The target is a bacterial glyoxalase/bleomycin resistance protein/dioxygenase.

Target sequence: MIRPIPEGYHSVTPMFMFKDCRKAIEFYKMAFGAQERYAMPGPDGNGVMHAEVQVGDSIIMMGDEFPQQNCKSAESIGGSPVSFYLYVENVDAAFRRAVEAGATVEMEVQEMFWGDRAGSLRDPFGYNWMLATHTREPSPEEIREGAKEAFSQMDKG

Starting antibody Fv, numbered sequentially along each chain: VH: QVQLEQSGAEVKKPGSSVKVSCKASGPSIFDYNISWVRQAPGQGLEWMGRIVPVIEVANYAQKFQGRVTFTADKSTATSYMELRSLKSEDTAVYYCARTGDLDEYDGMDVWGLGTTVTVSS VL: DIVMTQSPLSLPVIPGEPASISCRSSQSLVSADGKNFLDWYLQKPGQSPQLLIYLASNRASGVPDRFSGSGSGTDFTLTISRVEAEDVGVYYCLQGYQVNLRTFGGGTKLEIK

In silico complex, binder last:
Amino acid sequence: MIRPIPEGYHSVTPMFMFKDCRKAIEFYKMAFGAQERYAMPGPDGNGVMHAEVQVGDSIIMMGDEFPQQNCKSAESIGGSPVSFYLYVENVDAAFRRAVEAGATVEMEVQEMFWGDRAGSLRDPFGYNWMLATHTREPSPEEIREGAKEAFSQMDKG
Amino acid sequence: QVQLEQSGAEVKKPGSSVKVSCKASGPSIFDYNISWVRQAPGQGLEWMGRIVPVIEVANYAQKFQGRVTFTADKSTATSYMELRSLKSEDTAVYYCARTGDLDEYDGMDVWGLGTTVTVSS
Amino acid sequence: DIVMTQSPLSLPVIPGEPASISCRSSQSLVSADGKNFLDWYLQKPGQSPQLLIYLASNRASGVPDRFSGSGSGTDFTLTISRVEAEDVGVYYCLQGYQVNLRTFGGGTKLEIK
């Protein structure tokens, strides 16, 4: 029987475009321990028309950009409005690994008011990542108070 | 048994530049990171910086910032270290070393044989 | 910047006896997850350096079990339980705590008396 949602995929499965997808695959293998599932070359045998990597329990679809068909990379746009939130067993180790592989630190790993120990990175292709380990289960009231405190610190700075 | 192959010894004049190459005899250097370390005669080891060849991003020790450039060439699977504005104190053996274990830690577990650079008038 | 200080500078030993080399850092090398980012390298005469110990206490592949590393925070020790003639050379510690910077200690020359 054909499954409408293929085994191993989720209803929301991200798809990223790159100027050089092969380079991105190799970076995600180094930075996040991604496993390459497969990569399909373009019609002339060059580049990557479609690829998939496994990161933790999630599949990320990838490919070389097609700007003329509005399939642009973060590099071509000059940024990305999407941040990926990656849960890991040990955020301190995972964050260090990603920076060693070439990611840029945007926010160092710290305790967040919503119960995660988290830090944020920009990858070399312009995509944003939050790496986190869930460490606490704050009450709804604790979350509300922590959010107020965080916003008050933003105004001072 | 993996080794990093480095270019041969160089004799240079002050004010010139030198470019040392580093190529793995097994898996491509694009599968891991490369550090550069130098050692002046009779002195200890000095870390110069590192490159991530797959994305060609480099970090340099402050002492060398502005004078050194690391590059990588995918077509030849070779990484390069270029040191400019050479002075006599740049006389040293220059090593490349592999780092980039995807586990928890990057040690420099494979080293090149070194490239002697002599800067004299 | 992290400063790495090794002692002694020179260590004459008799084969078969133990040896111990100290490395101190100007700040803690322990990360939030408890790992100590301190490595040990040996450079034998006329050779390239080779990795001996990583993360303070783990032996690299192929390193004899007479080599061991210990310590935490700012104070680290490399111990050779029974020195052999082939162990002569200069030993270096290296801090790897900073992601984009590595710093070697000044070295300890191990010599046979």

All the structures and binding outcomes here are computed, and none comes from an experiment.

The first variant carries heavy D106Q, and predicted affinity increases. Heavy Asp106, in CDR-H3, sits near the target's Glu100, putting like charges side by side. The neutral glutamine makes no lasting contact, so the benefit probably comes from relieving that repulsion. Other contacts shift too: heavy Leu102 gains the target's Ala101 but loses a backbone hydrogen bond to Arg97, heavy Ile55 leaves Gly102, and heavy Asp31 no longer sits close to the like-charged Glu26. This design becomes the reference, the best so far, on which further replacements are made.

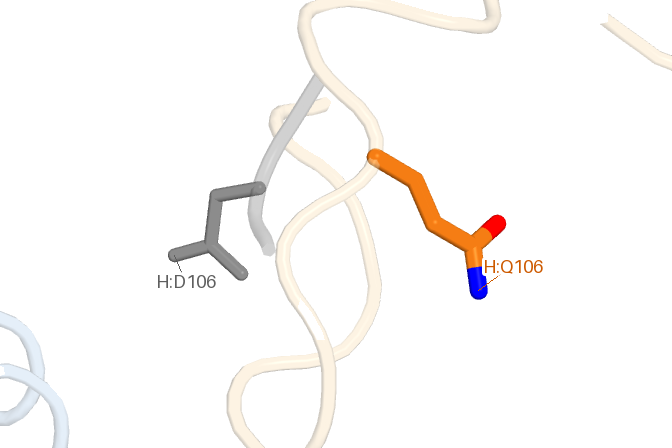
Heavy D106Q with the old binder laid onto the new pose, the old side chain gray and the new one orange; target residues, blue in these close-ups, are too distant to appear here. Throughout, dashed lines are the polar contacts of just the one model drawn; some don't hold up in repeat predictions, and the text doesn't count them.

With light D33Y, predicted affinity decreases sharply. Light Asp33 in CDR-L1 rests against the target's Asp92, and in the starting design it also hydrogen-bonds to Asn90. With tyrosine there, the antibody cannot be placed reliably on the target, so there are no new contacts to read. A bulky ring may simply not fit this polar spot. The reference keeps its aspartate.

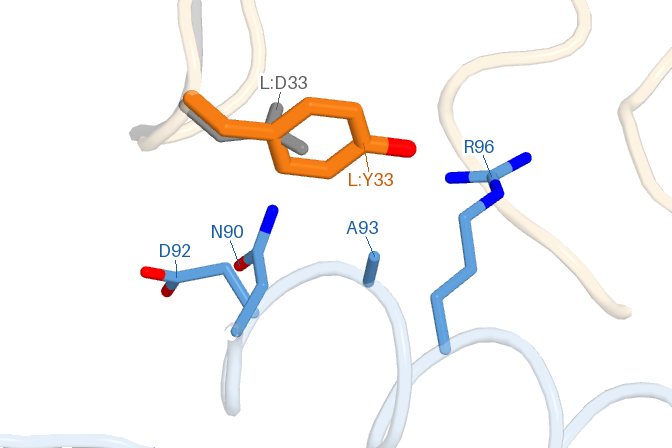
Light D33Y laid onto the earlier design's pose, with the target's Asn90, Asp92, Ala93 and Arg96.

Heavy V52L makes a much poorer predicted binder and is dropped. Heavy Val52 in CDR-H2 nestles against the target's Met30 and Ala101, both on helices. Leucine is also hydrophobic, but it is longer and branches farther from the backbone, and the modelled complex becomes uncertain. The likely lesson is that this patch is particular about size and shape.

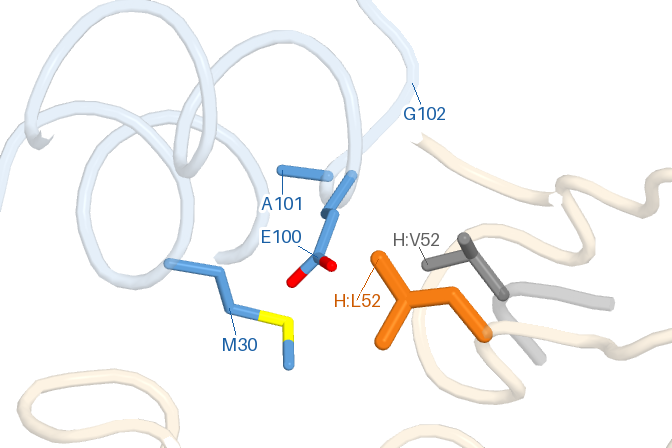
Heavy V52L beside the target's Met30, Glu100, Ala101 and Gly102.

For heavy I55L/D103Q, predicted affinity decreases steeply. In the reference, heavy Ile55 in CDR-H2 lies against the target's Phe27 and Pro124, while heavy Asp103 in CDR-H3 only grazes Arg97. The variant has no dependable binding mode and is set aside. Leucine could disturb the hydrophobic fit, and glutamine gives up a charge that complements the arginine, but the two effects cannot be separated.

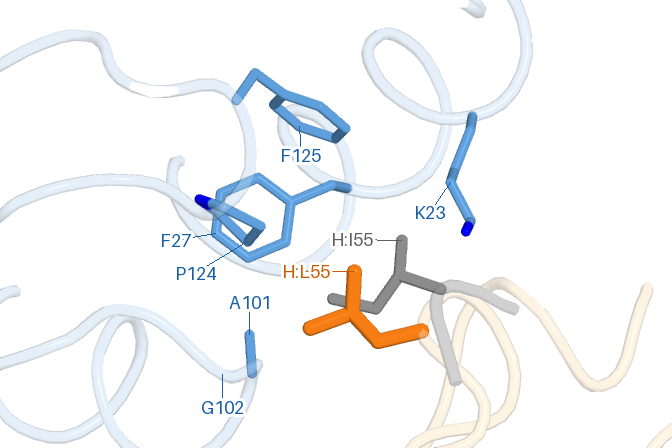
Heavy I55L among the target's Lys23, Phe27, Pro124 and Phe125.

Heavy I55Y, made on its own, also gives a far poorer predicted binder. A large ring with a hydroxyl replaces the side chain touching the target's Phe27 and Pro124, and again no trustworthy complex emerges. Both variants at this position are consistent with a site that prefers isoleucine's compact, branched shape, though only this one isolates the position. Heavy Ile55 stays.

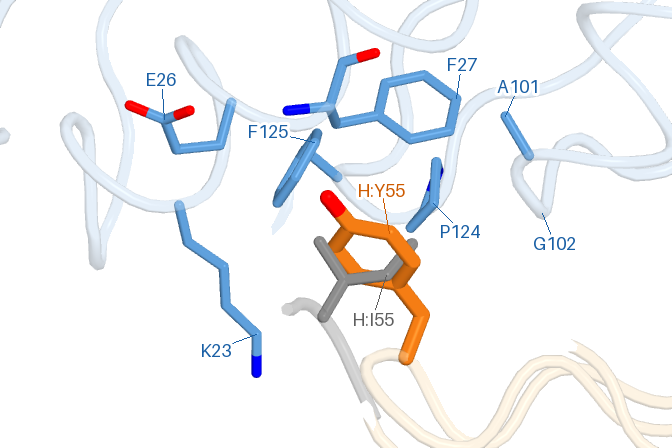
Heavy I55Y with the target's Lys23, Glu26, Phe27, Pro124 and Phe125.

Predicted affinity increases with light A32G. Both alanine and glycine at this CDR-L1 position just brush the target's Asp92 and Arg117, so local contacts do not explain the gain. Glycine may let the loop settle more comfortably, and elsewhere heavy Ile55 picks up contact with the target's Lys23. The variant is the new reference.

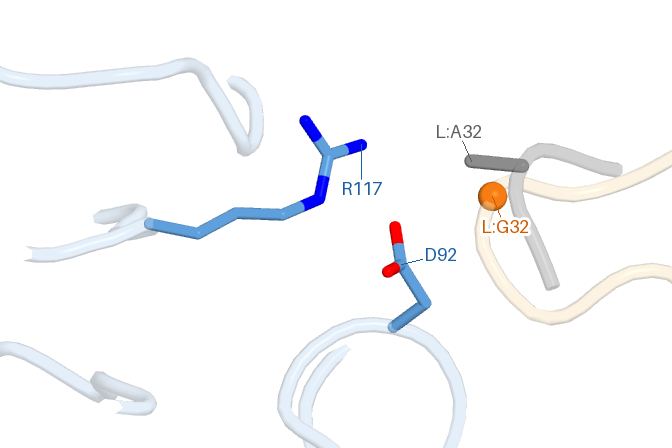
Light A32G near the target's Asp92 and Arg117.

The variant with light A60F/L101G is a better predicted binder. Neither light position 60 in CDR-L2 nor light position 101 in CDR-L3 touches the target consistently, before or after. The effect may be indirect, through loop shape, and it cannot be assigned to either replacement alone. Both are carried forward.

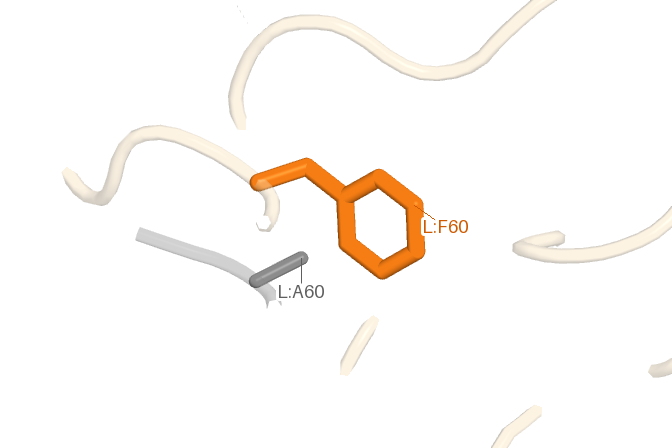
Light A60F, with no target residue near enough to be drawn.

Heavy L102Y/Y105Q leaves predicted affinity essentially unchanged. In CDR-H3, heavy Leu102 contacts the target's Met30 and Glu100, and tyrosine keeps these while reaching Ala101. Heavy Tyr105 skims Arg96 and Glu100 on the target, and glutamine is equally peripheral, near Ala93 and Arg96. Each replacement could be neutral, or their effects could cancel. Neither is kept.

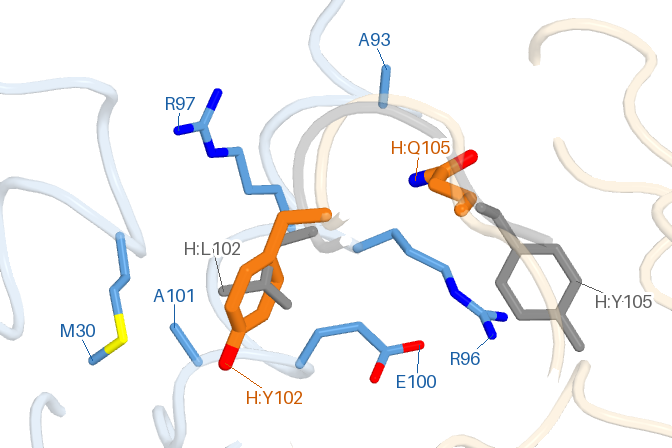
Heavy L102Y/Y105Q with the target's Met30, Ala93, Arg96, Arg97, Glu100 and Ala101.

Light F37I decreases predicted affinity. Light Phe37 in CDR-L1 presses against the target's Arg96, whereas isoleucine hardly reaches it. An aromatic ring offers a broad face to arginine's long side chain and flat, charged tip, which a smaller aliphatic group probably cannot match. The phenylalanine remains.

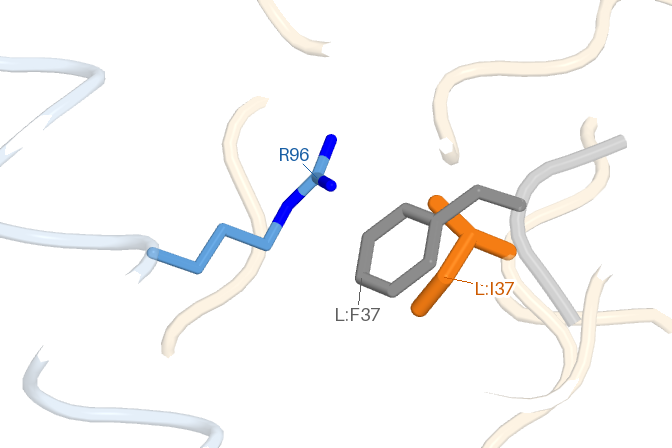
Light F37I next to the target's Arg96.

Light G96F/Y97N yields a much poorer predicted binder. In CDR-L3, light Gly96 hydrogen-bonds through its backbone to the target's Arg96, and light Tyr97 makes only glancing contact with it. Phenylalanine keeps that bond and asparagine forms a backbone bond of its own, but light Val99 loses its packing against the target's Arg96 and Glu100. The pair may reshape the loop at a cost that the added hydrogen bond cannot repay. Which replacement is responsible is unclear, and both are discarded.

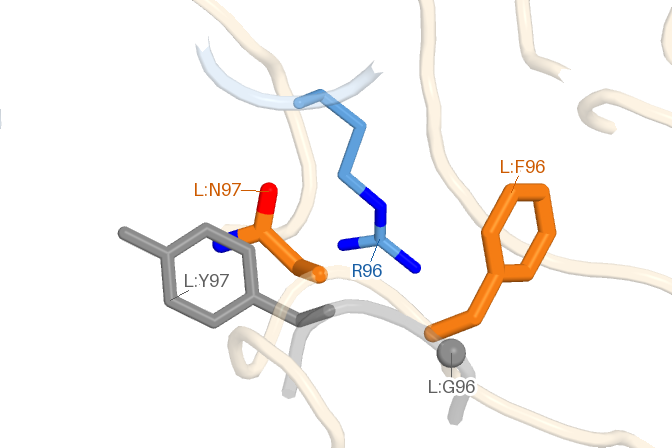
Light G96F/Y97N around the target's Arg96.

With heavy V54K/T99H, predicted affinity increases. Heavy Val54 in CDR-H2 touches the target's Glu26 and Met30, and lysine retains only Glu26. A positive charge beside that glutamate is plausibly helpful, although no salt bridge is seen. Heavy position 99 in CDR-H3 has no persistent target contact as either threonine or histidine, but it could act indirectly, so the credit belongs to the pair. This design takes over as the reference.

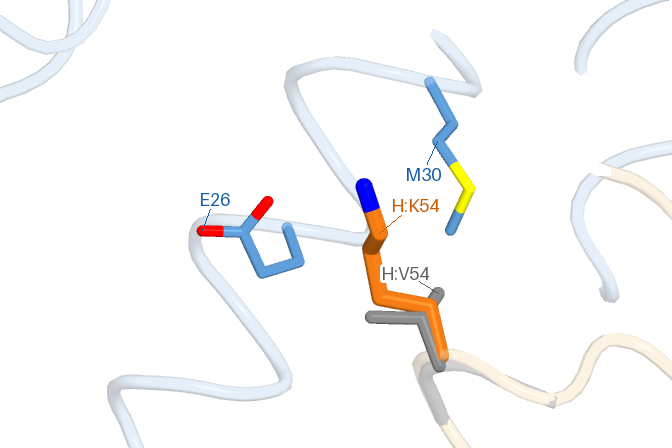
Heavy V54K with the target's Glu26 and Met30.

Light R102N is neither a better nor a poorer predicted binder. Light Arg102 in CDR-L3 forms a salt bridge with the target's Glu100 but also lies near the positively charged Arg96. Asparagine gives up the attraction and the repulsion together, which may roughly balance. Heavy Arg50 also loses its hydrogen bond to the backbone of the target's Val99, and heavy Leu102 slips off Ala101, at no evident net cost. The reference stands.

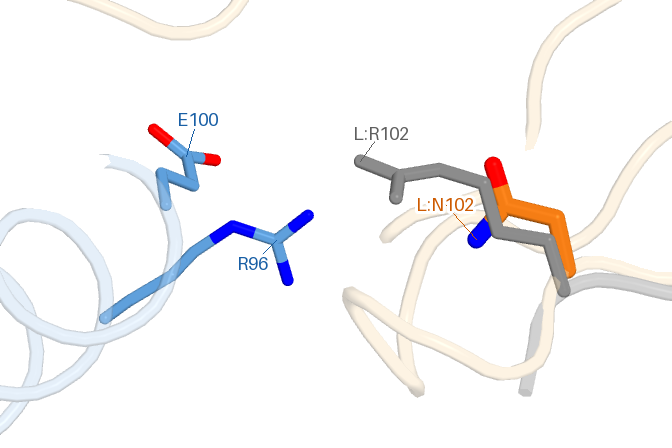
Light R102N near the target's Arg96 and Glu100.

Predicted affinity holds steady with light G96S. Serine preserves glycine's hydrogen bond to the target's Arg96, as suits a bond made by the backbone. Glycine is therefore not essential, and a small side chain appears to fit, though this does not establish that phenylalanine caused the earlier loss. The serine is not adopted.

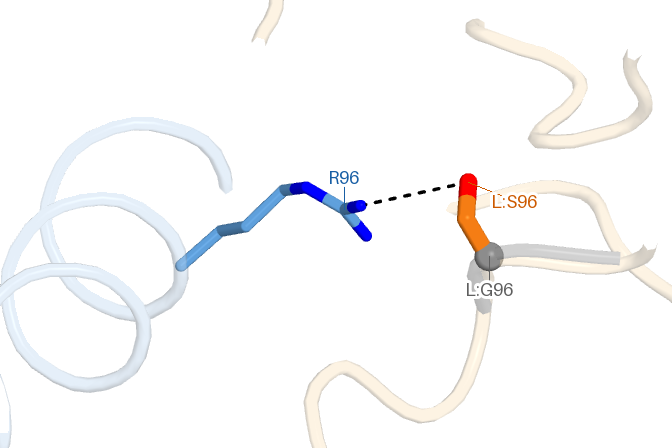
Light G96S beside the target's Arg96.

Light R102L makes no appreciable difference to predicted affinity and is not retained. Like asparagine, leucine stays clear of the target, shedding both the salt bridge to Glu100 and the proximity to Arg96. A polar and a hydrophobic replacement giving the same result supports the idea that light Arg102 contributes little on balance.

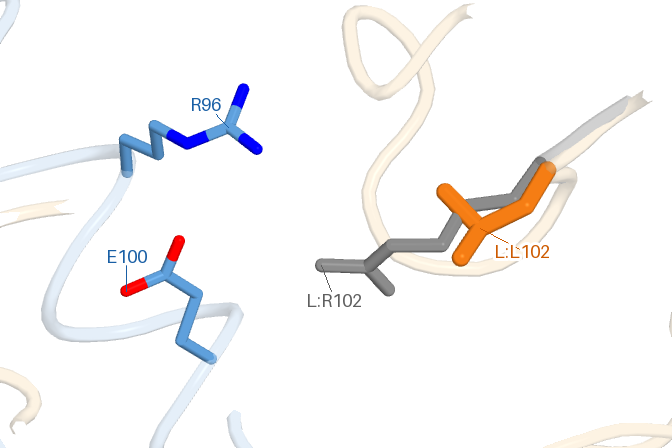
Light R102L with the target's Arg96 and Glu100.

The best design overall is the reference established by heavy V54K/T99H. It combines heavy V54K/T99H/D106Q with light A32G/A60F/L101G, has a confidently modelled interface, and is a far better predicted binder than the starting antibody.

Final sequence: VH: QVQLEQSGAEVKKPGSSVKVSCKASGPSIFDYNISWVRQAPGQGLEWMGRIVPKIEVANYAQKFQGRVTFTADKSTATSYMELRSLKSEDTAVYYCARHGDLDEYQGMDVWGLGTTVTVSS VL: DIVMTQSPLSLPVIPGEPASISCRSSQSLVSGDGKNFLDWYLQKPGQSPQLLIYLASNRFSGVPDRFSGSGSGTDFTLTISRVEAEDVGVYYCLQGYQVNGRTFGGGTKLEIK

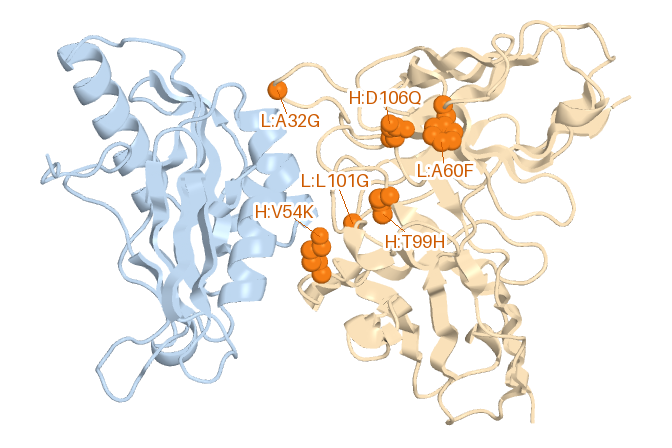
The whole final complex, with the target pale blue, the binder pale orange and the side chains that differ from the start as orange spheres.

For this target, the predictions favor compact, branched hydrophobic side chains at heavy Val52 and Ile55, against the patch formed by the target's Phe27, Met30 and Ala101. Heavy Leu102 covers the same patch and seems more forgiving. The target's Arg96 is best served by an aromatic ring at light 37, a small residue at light 96 offering its backbone, and undisturbed packing from light Val99. Light Asp33 suits the polar edge at the target's Asn90 and Asp92.

Around the target's Glu100, heavy Asn33 and Arg50 hydrogen-bond to the backbone, though neither was varied, and heavy 106 is better neutral than acidic. Heavy Lys54 by the target's Glu26 and heavy Asp103, which ends up salt-bridged to Arg97, offer complementary charges whose individual value is untested, while the salt bridge from light Arg102 appears dispensable. The predictions argue against enlarging heavy 52, heavy 55 or light 33, removing the ring at light 37, and changes to CDR-L3 that pull light Val99 off the target.